The surface covered by this nanobody lay across helices, a loop and a strand of an antibiotic biosynthesis monooxygenase from Erwiniaceae. It combined nonpolar side chains, including two adjacent prolines, with charged glutamates and lysines. All structures and changes in binding described here came from computation, and none was measured at the bench.

Target sequence: MSDKSIMVVATFAAATGKGNELYDVLNRCVAPSRLEEGNVHYDLYRSVENSDLFLFHETWKSADAIELHESQPHFQALLAGVKDLLAAPPVITKM

Starting nanobody: QVQLQESGGGLVQAGGSLRLSCAASGNTYGLYLMGWYRQAPGKEREFVAAILGEDITFYADSVKGRFTISRDNAKNTVYLQMNSLKPEDTAVYYCASGFLAYWGQGTQVTVSS

Folding the sequences together gives this model.
């Protein structure tokens, strides 16, 4: 296993009244992402304190795995599907 | 690795305009979210604008209606059109990839009254 694995935390904030719609869009990306060979895990969380806030916690085997993930139909569907659903740009952190 | 290069800053009179450019080179993953941040002397870095995918845009309240973010994916370039500039817009402007947190070196914008 390469020691180049990459952890990603990405937070999404739904526009007012769009929390459940955003959940549906984000959640559809989970199972297909977990099936990618380069994925270690791909977990979606929703905040108990503010149900409009979501967090992905992901680990990928390499930067190439992330690049491949970004080309996948399920990732592209997420990008298209969040139109008009977000209050703010996603915040993405690599660790 | 992604390399980000800002350009287009300078000195401009209040009410004027500038267009900032951010050219990305190297590996192109993570460019689906690009943004502009700024830092004025003695202040924390603050969000200005971001573009997600082709046409999903976000703006800080302080710049809405005056600044426009856009992109040209054929050139891997993101733009910030800044109109109706105010002295309060004076800052170093940074281009950033929202994925993997790559930052450029910054470009100075100075707006004189």
């Amino acid at each position: 296993m390469s020691d180049k694995s990459i952890m990603v935390v990405a937070t999404f904030a739904a526009a007012t009244g769009k929390g459940n719609e955003l959940y549906d869009v984000l959640n559809r990306c989970v199972a297909p992402s977990r099936l990618e060979e380069g994925n270690v895990h791909y977990d979606l969380y929703r905040s108990v304190e503010n149900s409009d806030l979501f967090l992905f916690h992901e680990t990928w085997k390499s930067a190439d795995a992330i690049e491949l993930h970004e080309s996948q139909p399920h990732f592209q569907a997420l990008l298209a599907g969040v139109k008009d659903l977000l209050a703010a740009p996603p915040v993405i952190t690599k660790m | 690795q992604v390399q980000l290069q800002e350009s287009g800053g300078g000195l401009v009179q209040a009410g004027g305009s500038l267009r900032l450019s951010c050219a990305a080179s190297g590996n192109t993953y993570g460019l689906y979210l690009m943004g502009w941040y700024r830092q004025a002397p003695g202040k924390e870095r603050e969000f200005v604008a971001a573009i997600l995918g082709e046409d999903i845009t976000f703006y800080a309240d302080s710049v809405k209606g005056r600044f426009t973010i856009s992109r040209d994916n054929a050139k891997n370039t993101v733009y910030l059109q800044m109109n109706s500039l105010k002295p309060e817009d004076t800052a170093v402007y940074y281009c950033a990839s929202g994925f993997l947190a790559y930052w450029g070196q910054g470009t100075q914008v100075t707006v004189s009254s």

Residues are numbered sequentially along each chain, not by an antibody scheme. The starting nanobody served as the current lead until a variant outperformed it in silico.

Round 1 changed leucine 52 to valine, isoleucine 56 to tyrosine, glycine 98 to asparagine and leucine 100 to valine, giving a far poorer predicted binder. In CDR2, Leu52 had rested on the target's Leu79 and Pro90, and Ile56 on its Val82 and Lys83. The variant could not be placed reliably, so the loss could not be traced to one edit.

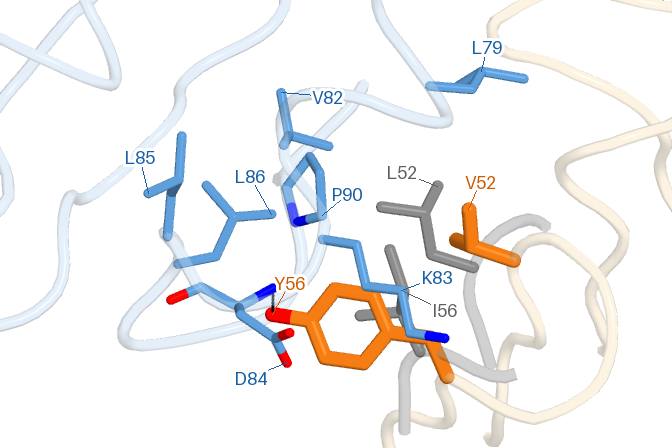
Isoleucine 56 to tyrosine and leucine 52 to valine, with old side chains in gray, new ones in orange, and target residues including Leu79, Lys83 and Pro90 in blue. These views use one predicted model apiece and draw its polar contacts as dashes; only those that persist from model to model count as bonds in the text.

Round 2 combined glycine 30 to alanine, tyrosine 32 to arginine, phenylalanine 58 to leucine and phenylalanine 99 to glutamine. It greatly underperformed in silico, with no dependable binding geometry. Three aromatic rings went at once, including Tyr32, which had covered the target's Glu70, Phe75, Leu79 and Ile92. Lost nonpolar contact was a plausible cause.

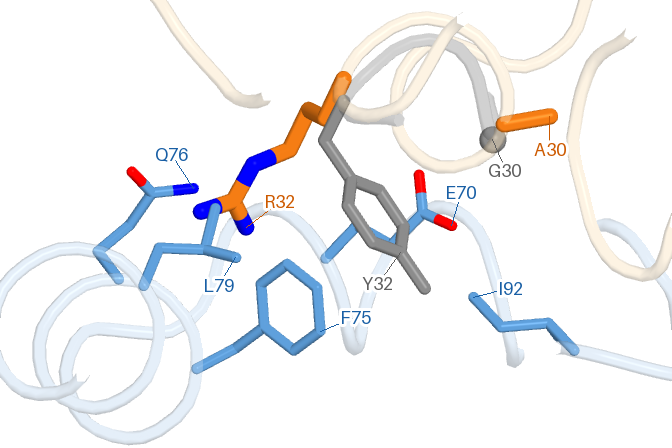
Tyrosine 32 to arginine and glycine 30 to alanine, overlaid on the earlier pose beside target Glu70, Phe75 and Leu79.

Round 3 changed only isoleucine 56 to arginine and produced a better predicted binder. Isoleucine had lain against the target's Val82 and Lys83. Arginine still leaned on Lys83 but also hydrogen-bonded to the target backbone at Lys83 and Leu86. Its long side chain ends in donors suited to exposed carbonyls, which probably explained the gain. Although the binder's Phe99 lost contact with target Val8, this variant became the current lead.

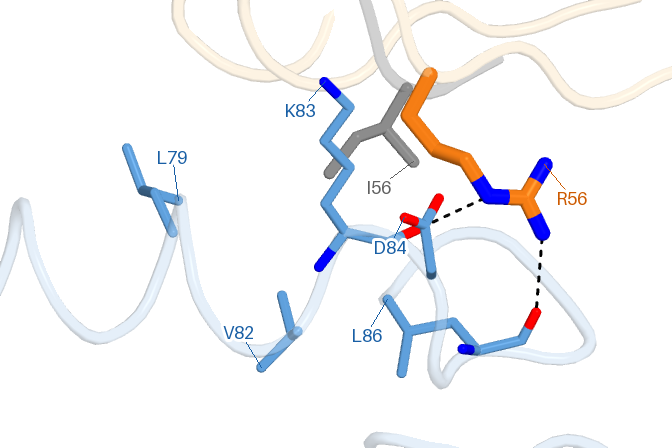
Isoleucine 56 to arginine beside target Val82, Lys83 and Leu86.

Round 4 introduced leucine 52 to phenylalanine, glycine 53 to leucine, glycine 98 to arginine and phenylalanine 99 to asparagine. Together they outperformed the current lead in silico. The binder's Leu52 had by then only grazed the target, whereas Phe52 settled against target Leu79, Val82, Lys83 and Pro90. Leu53 added cover over target Leu79 and Lys83, where glycine had made no steady contact, and the binder's Glu54 gained a salt bridge to that lysine.

In CDR3, Arg98 formed a salt bridge with target Glu70, though it approached the like charge of target Lys94. Asn99 gave up most of phenylalanine's contact with target Ile92 and Lys94, and the binder's Gly30 lost its backbone hydrogen bond to Glu70. Fuller packing and new charge pairs presumably outweighed these costs, but no single edit could be credited. All four were carried forward alongside Arg56.

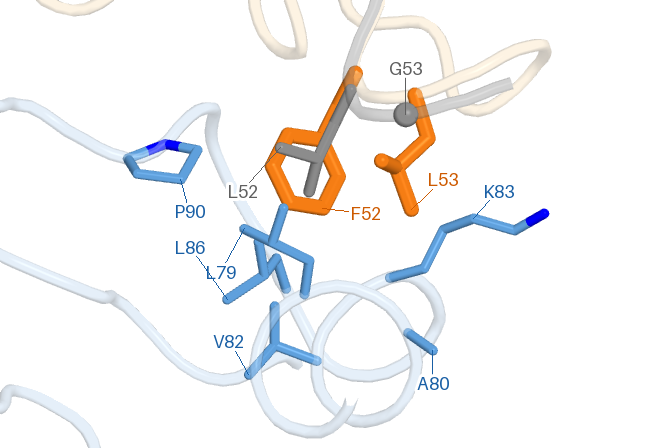
Leucine 52 to phenylalanine and glycine 53 to leucine beside target Leu79, Val82, Lys83 and Pro90.

Round 5 tried alanine 50 to glycine, leucine 53 to glutamine, phenylalanine 58 to tyrosine and arginine 98 to lysine. The result was a far poorer predicted binder of uncertain placement. The binder's Ala50 and Phe58 had both touched target Pro89, with the ring extending along target Leu86, Ala87 and Ala88. Removing a methyl and adding polar groups may have suited this nonpolar surface badly.

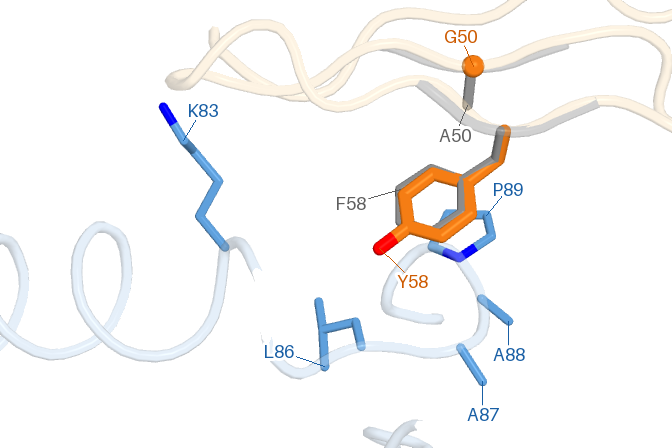
Phenylalanine 58 to tyrosine and alanine 50 to glycine, overlaid on the earlier pose beside target Leu86 through Pro89.

Round 6, leucine 100 to glycine, left predicted binding essentially unchanged. Neither residue touched the target steadily. Elsewhere, gains such as a backbone hydrogen bond from the binder's Gln1 to target Glu67 came with the loss of contact between binder Tyr32 and target Ile92. The edit was not kept.

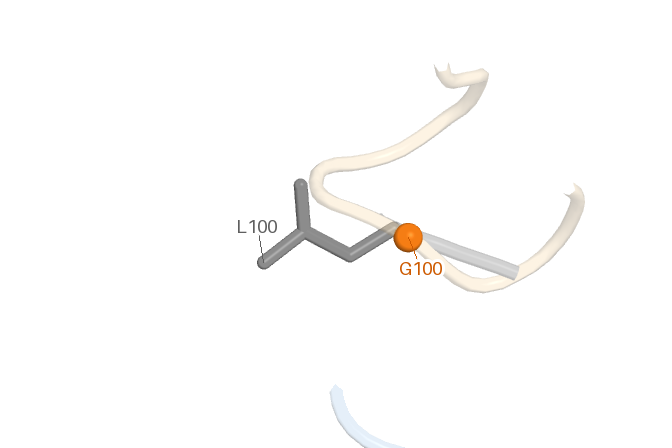
Leucine 100 to glycine, with no target residue near enough to draw.

In round 7, tyrosine 29 to alanine, phenylalanine 52 to leucine, aspartate 55 to tyrosine and phenylalanine 58 to leucine underperformed heavily in silico. CDR2 lost two contacting rings and the carboxylate through which Asp55 had paired with target Lys83. No trustworthy arrangement emerged to show which mattered most.

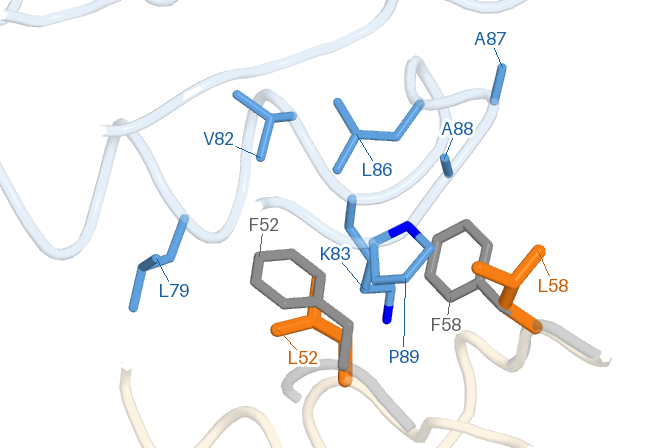
Phenylalanine 52 to leucine and phenylalanine 58 to leucine, overlaid on the earlier pose beside target Val82, Leu86 and Pro89.

Round 8 brought phenylalanine 52 to leucine, threonine 57 to lysine, arginine 98 to asparagine and asparagine 99 to phenylalanine, making a much poorer predicted binder. The binder's Leu52 merely brushed the patch that the ring had covered, and Lys57, like threonine, found no steady partner. Salt bridges from Arg98 to target Glu70 and from Glu54 to target Lys83 disappeared. Phe99 regained contact with target Ile92 and Lys94, evidently without compensating.

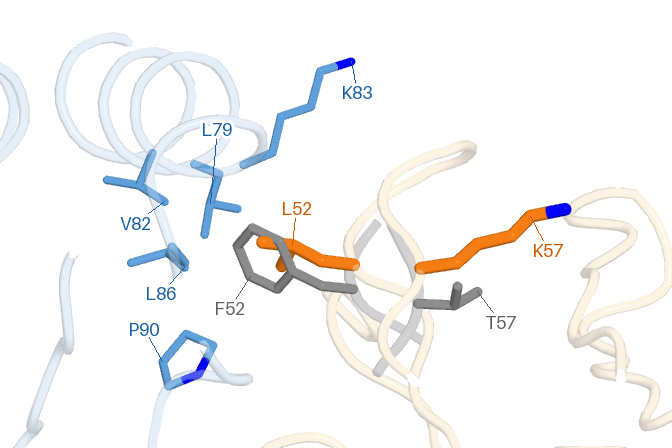
Phenylalanine 52 to leucine and threonine 57 to lysine, with target Leu79, Val82 and Lys83.

Round 9 changed phenylalanine 52 to arginine, aspartate 55 to tyrosine, arginine 56 to asparagine and asparagine 99 to aspartate. This variant underperformed by a wide margin in silico and had no reliable placement. In the old geometry it would have put a charge against the target's nonpolar Leu79 and Val82, while removing the salt bridge of binder Asp55 and the long reach of binder Arg56.

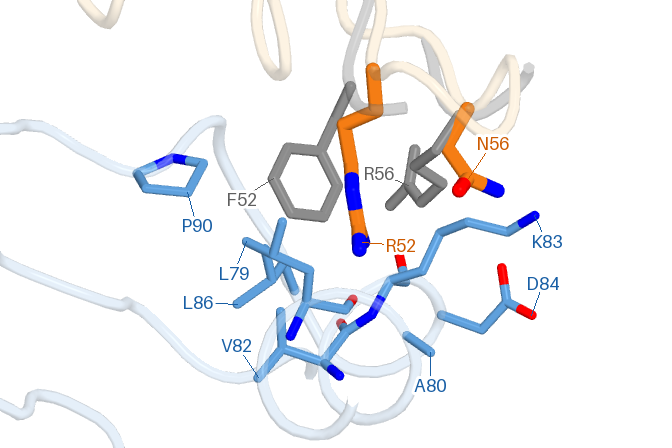
Phenylalanine 52 to arginine and arginine 56 to asparagine, overlaid on the earlier pose beside target Leu79, Lys83 and Leu86.

With tyrosine 29 to arginine, round 10 roughly matched the current lead in silico. Tyrosine had touched target Ser71, while arginine made no lasting contact. The binder's Arg98 lost both its salt bridge to target Glu70 and its proximity to target Lys94, and binder Asn99 gained a backbone hydrogen bond to that lysine. These shifts may have cancelled out, and the lead stayed as it was.

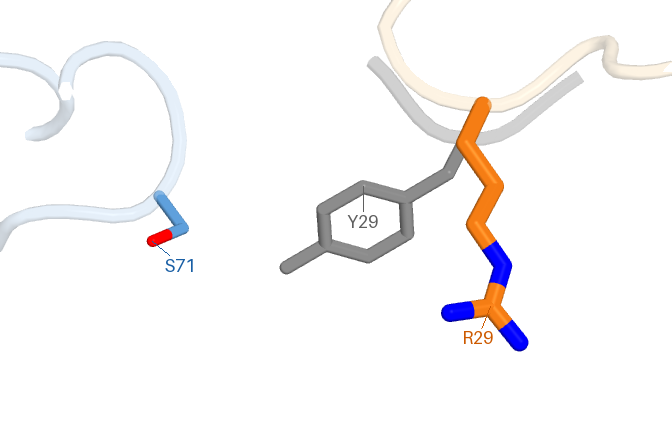
Tyrosine 29 to arginine beside target Ser71.

Round 11 joined asparagine 27 to serine, phenylalanine 52 to valine, arginine 56 to leucine and phenylalanine 58 to proline in a far poorer predicted binder. Its position on the target was unresolved. Leucine's side chain could not donate arginine's hydrogen bonds, however, and valine and proline probably covered less of the target than the two rings had.

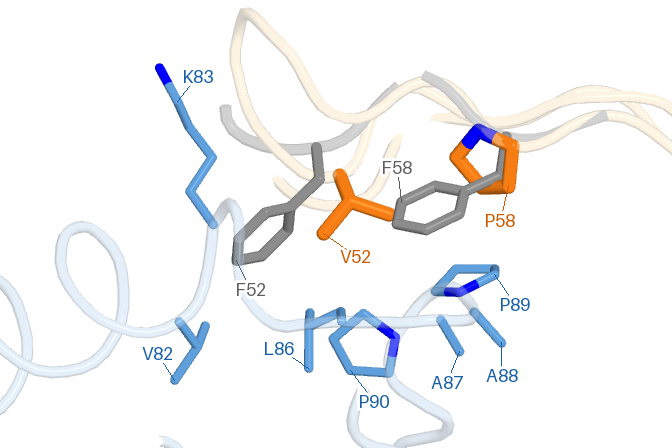
Phenylalanine 52 to valine and phenylalanine 58 to proline, overlaid on the earlier pose beside target Val82, Leu86 and Pro89.

In round 12, tyrosine 29 to alanine, tyrosine 32 to phenylalanine, glutamate 54 to leucine and phenylalanine 58 to leucine underperformed severely in silico. The edits removed an acidic partner of target Lys83 and the ring lying along target Leu86 through Pro89. Retaining the binder's Phe52 and Arg56 was not enough to yield a convincing complex.

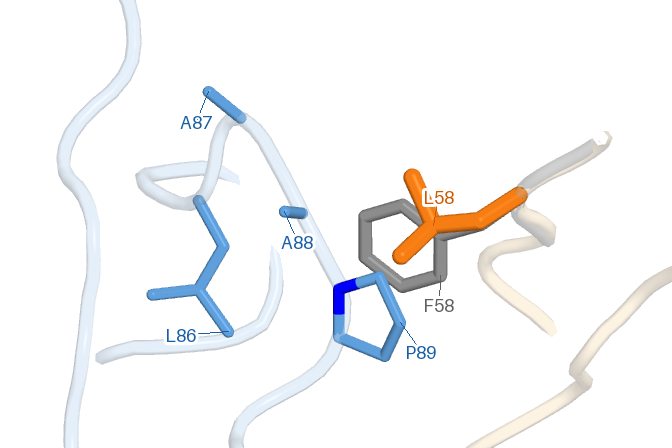
Phenylalanine 58 to leucine, overlaid on the earlier pose beside target Leu86 through Pro89.

Round 13 tested phenylalanine 52 to isoleucine, glutamate 54 to glutamine, phenylalanine 58 to tyrosine and arginine 98 to tyrosine. It was a much poorer predicted binder, with no well-defined orientation. The charges that had paired with target Lys83 and Glu70 were gone and both CDR2 rings were altered, so electrostatics and shape could each have contributed.

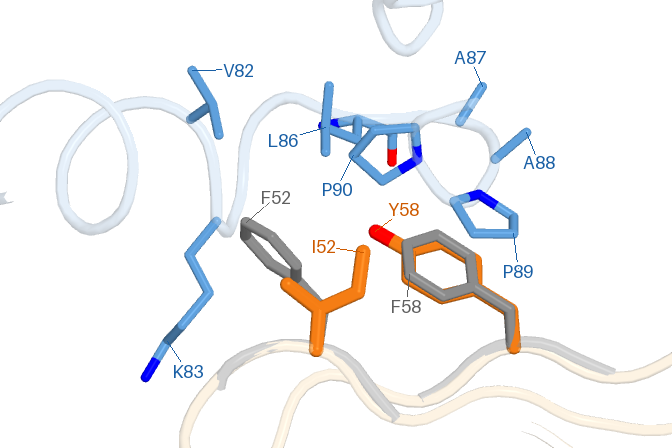
Phenylalanine 58 to tyrosine and phenylalanine 52 to isoleucine, overlaid on the earlier pose beside target Val82, Leu86 and Pro89.

Round 14, aspartate 55 to glutamate, gave a poorer predicted binder. Glutamate preserved the salt bridge to target Lys83, but the binder's neighbouring Glu54 lost its own. The extra methylene may have upset a spacing that let both acids share one lysine.

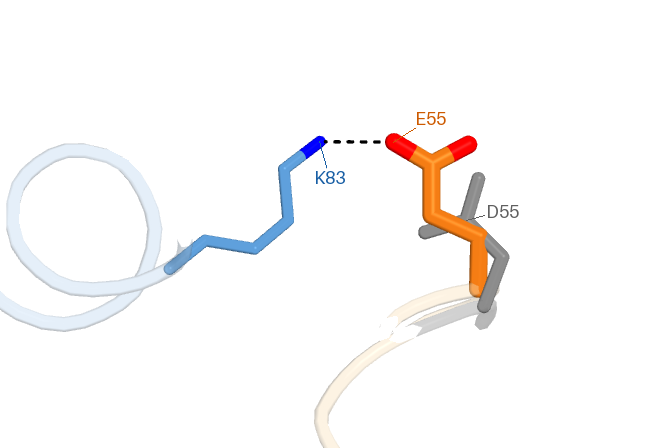
Aspartate 55 to glutamate beside target Lys83.

Round 15 combined phenylalanine 52 to leucine, leucine 53 to glycine, asparagine 99 to phenylalanine and leucine 100 to glycine, and strongly underperformed in silico. The binder's Leu52 only skimmed target Leu79, Val82 and Leu86, Gly53 made no steady contact, and Glu54 lost its bridge to target Lys83. Binder Phe99 lay against target Pro89, Pro90 and Val91, apparently a poor exchange for the CDR2 contacts.

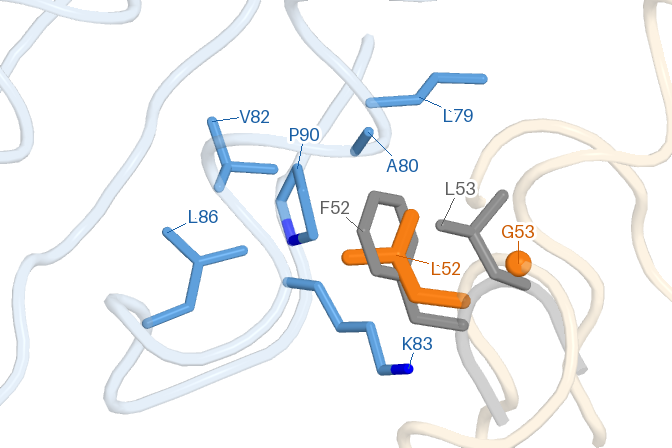
Phenylalanine 52 to leucine and leucine 53 to glycine beside target Leu79, Val82 and Lys83.

Round 16 changed tyrosine 32 to methionine, phenylalanine 52 to glutamine, arginine 56 to glutamine and arginine 98 to serine. A far poorer predicted binder resulted, and it could not be positioned with confidence. The original side chains had supplied aromatic packing, hydrogen bonds and a salt bridge across all three CDRs, so the damage was probably widespread.

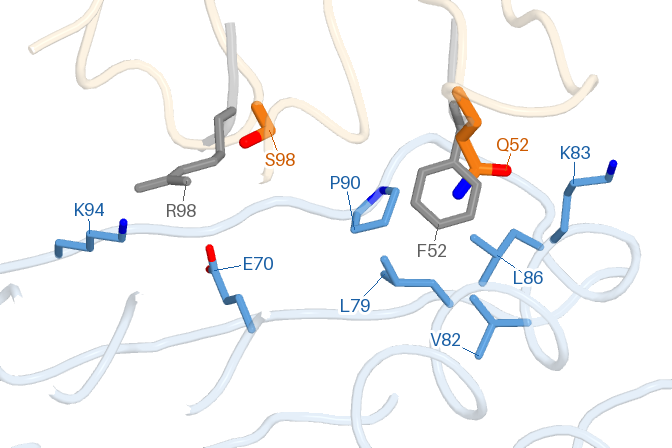
Phenylalanine 52 to glutamine and arginine 98 to serine, overlaid on the earlier pose with target Glu70, Leu79 and Lys94.

Round 17, aspartate 55 to arginine, greatly underperformed in silico. Aspartate had paired with target Lys83, whereas arginine held no steady contact. The binder's Glu54 also lost its salt bridge to that lysine, and Arg56 its hydrogen bond to the lysine's backbone. One charge reversal thus seemed to unsettle the surrounding polar network.

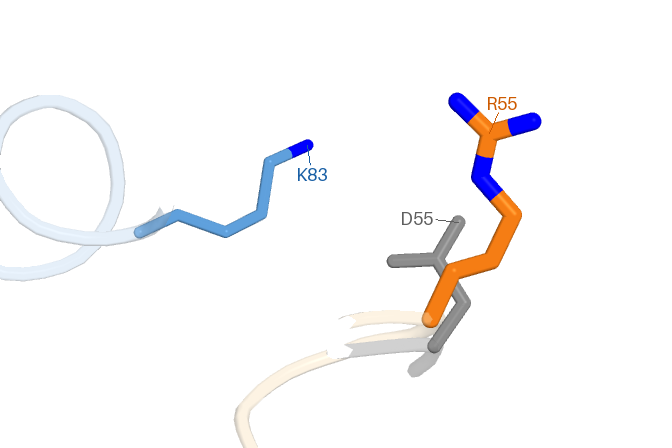
Aspartate 55 to arginine beside target Lys83.

The best design overall came from round 4 and carried Phe52, Leu53, Arg56, Arg98 and Asn99. It was a far better predicted binder than the start, although its modelled interface was only moderately confident.

Final nanobody: QVQLQESGGGLVQAGGSLRLSCAASGNTYGLYLMGWYRQAPGKEREFVAAIFLEDRTFYADSVKGRFTISRDNAKNTVYLQMNSLKPEDTAVYYCASRNLAYWGQGTQVTVSS

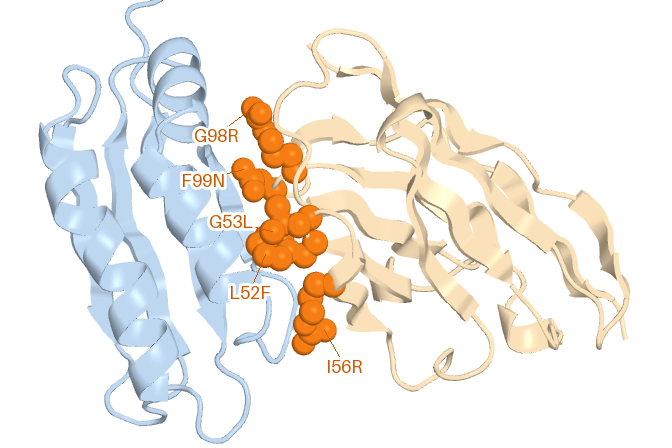
The whole final complex, with the target in pale blue, the binder in pale orange and side chains that differ from the start as orange spheres.

The predictions favored a binder that used CDR2 to surround the target's Lys83 and cover the nonpolar surface beside it. Single edits gave the firmest evidence. Binder position 56 did better with arginine, which reached the target backbone, and position 55 preferred a short acid, sharing Lys83 with the binder's Glu54. A longer acid at 55 was unfavorable, and arginine there much more so.

Grouped edits suggested the rest: phenylalanine at 52 and leucine at 53 over target Leu79, phenylalanine at 58 along target Leu86 through Pro89, and tyrosine at 32 against target Phe75 and Ile92. Binder Arg98 offered a partner for target Glu70, though that bridge was lost once without a net predicted cost. Binder positions 29 and 100 each tolerated the substitution tried alone. The predictions argued against replacing the binder's Phe52 or Phe58, since every variant that did so fell far behind, albeit always with other edits present.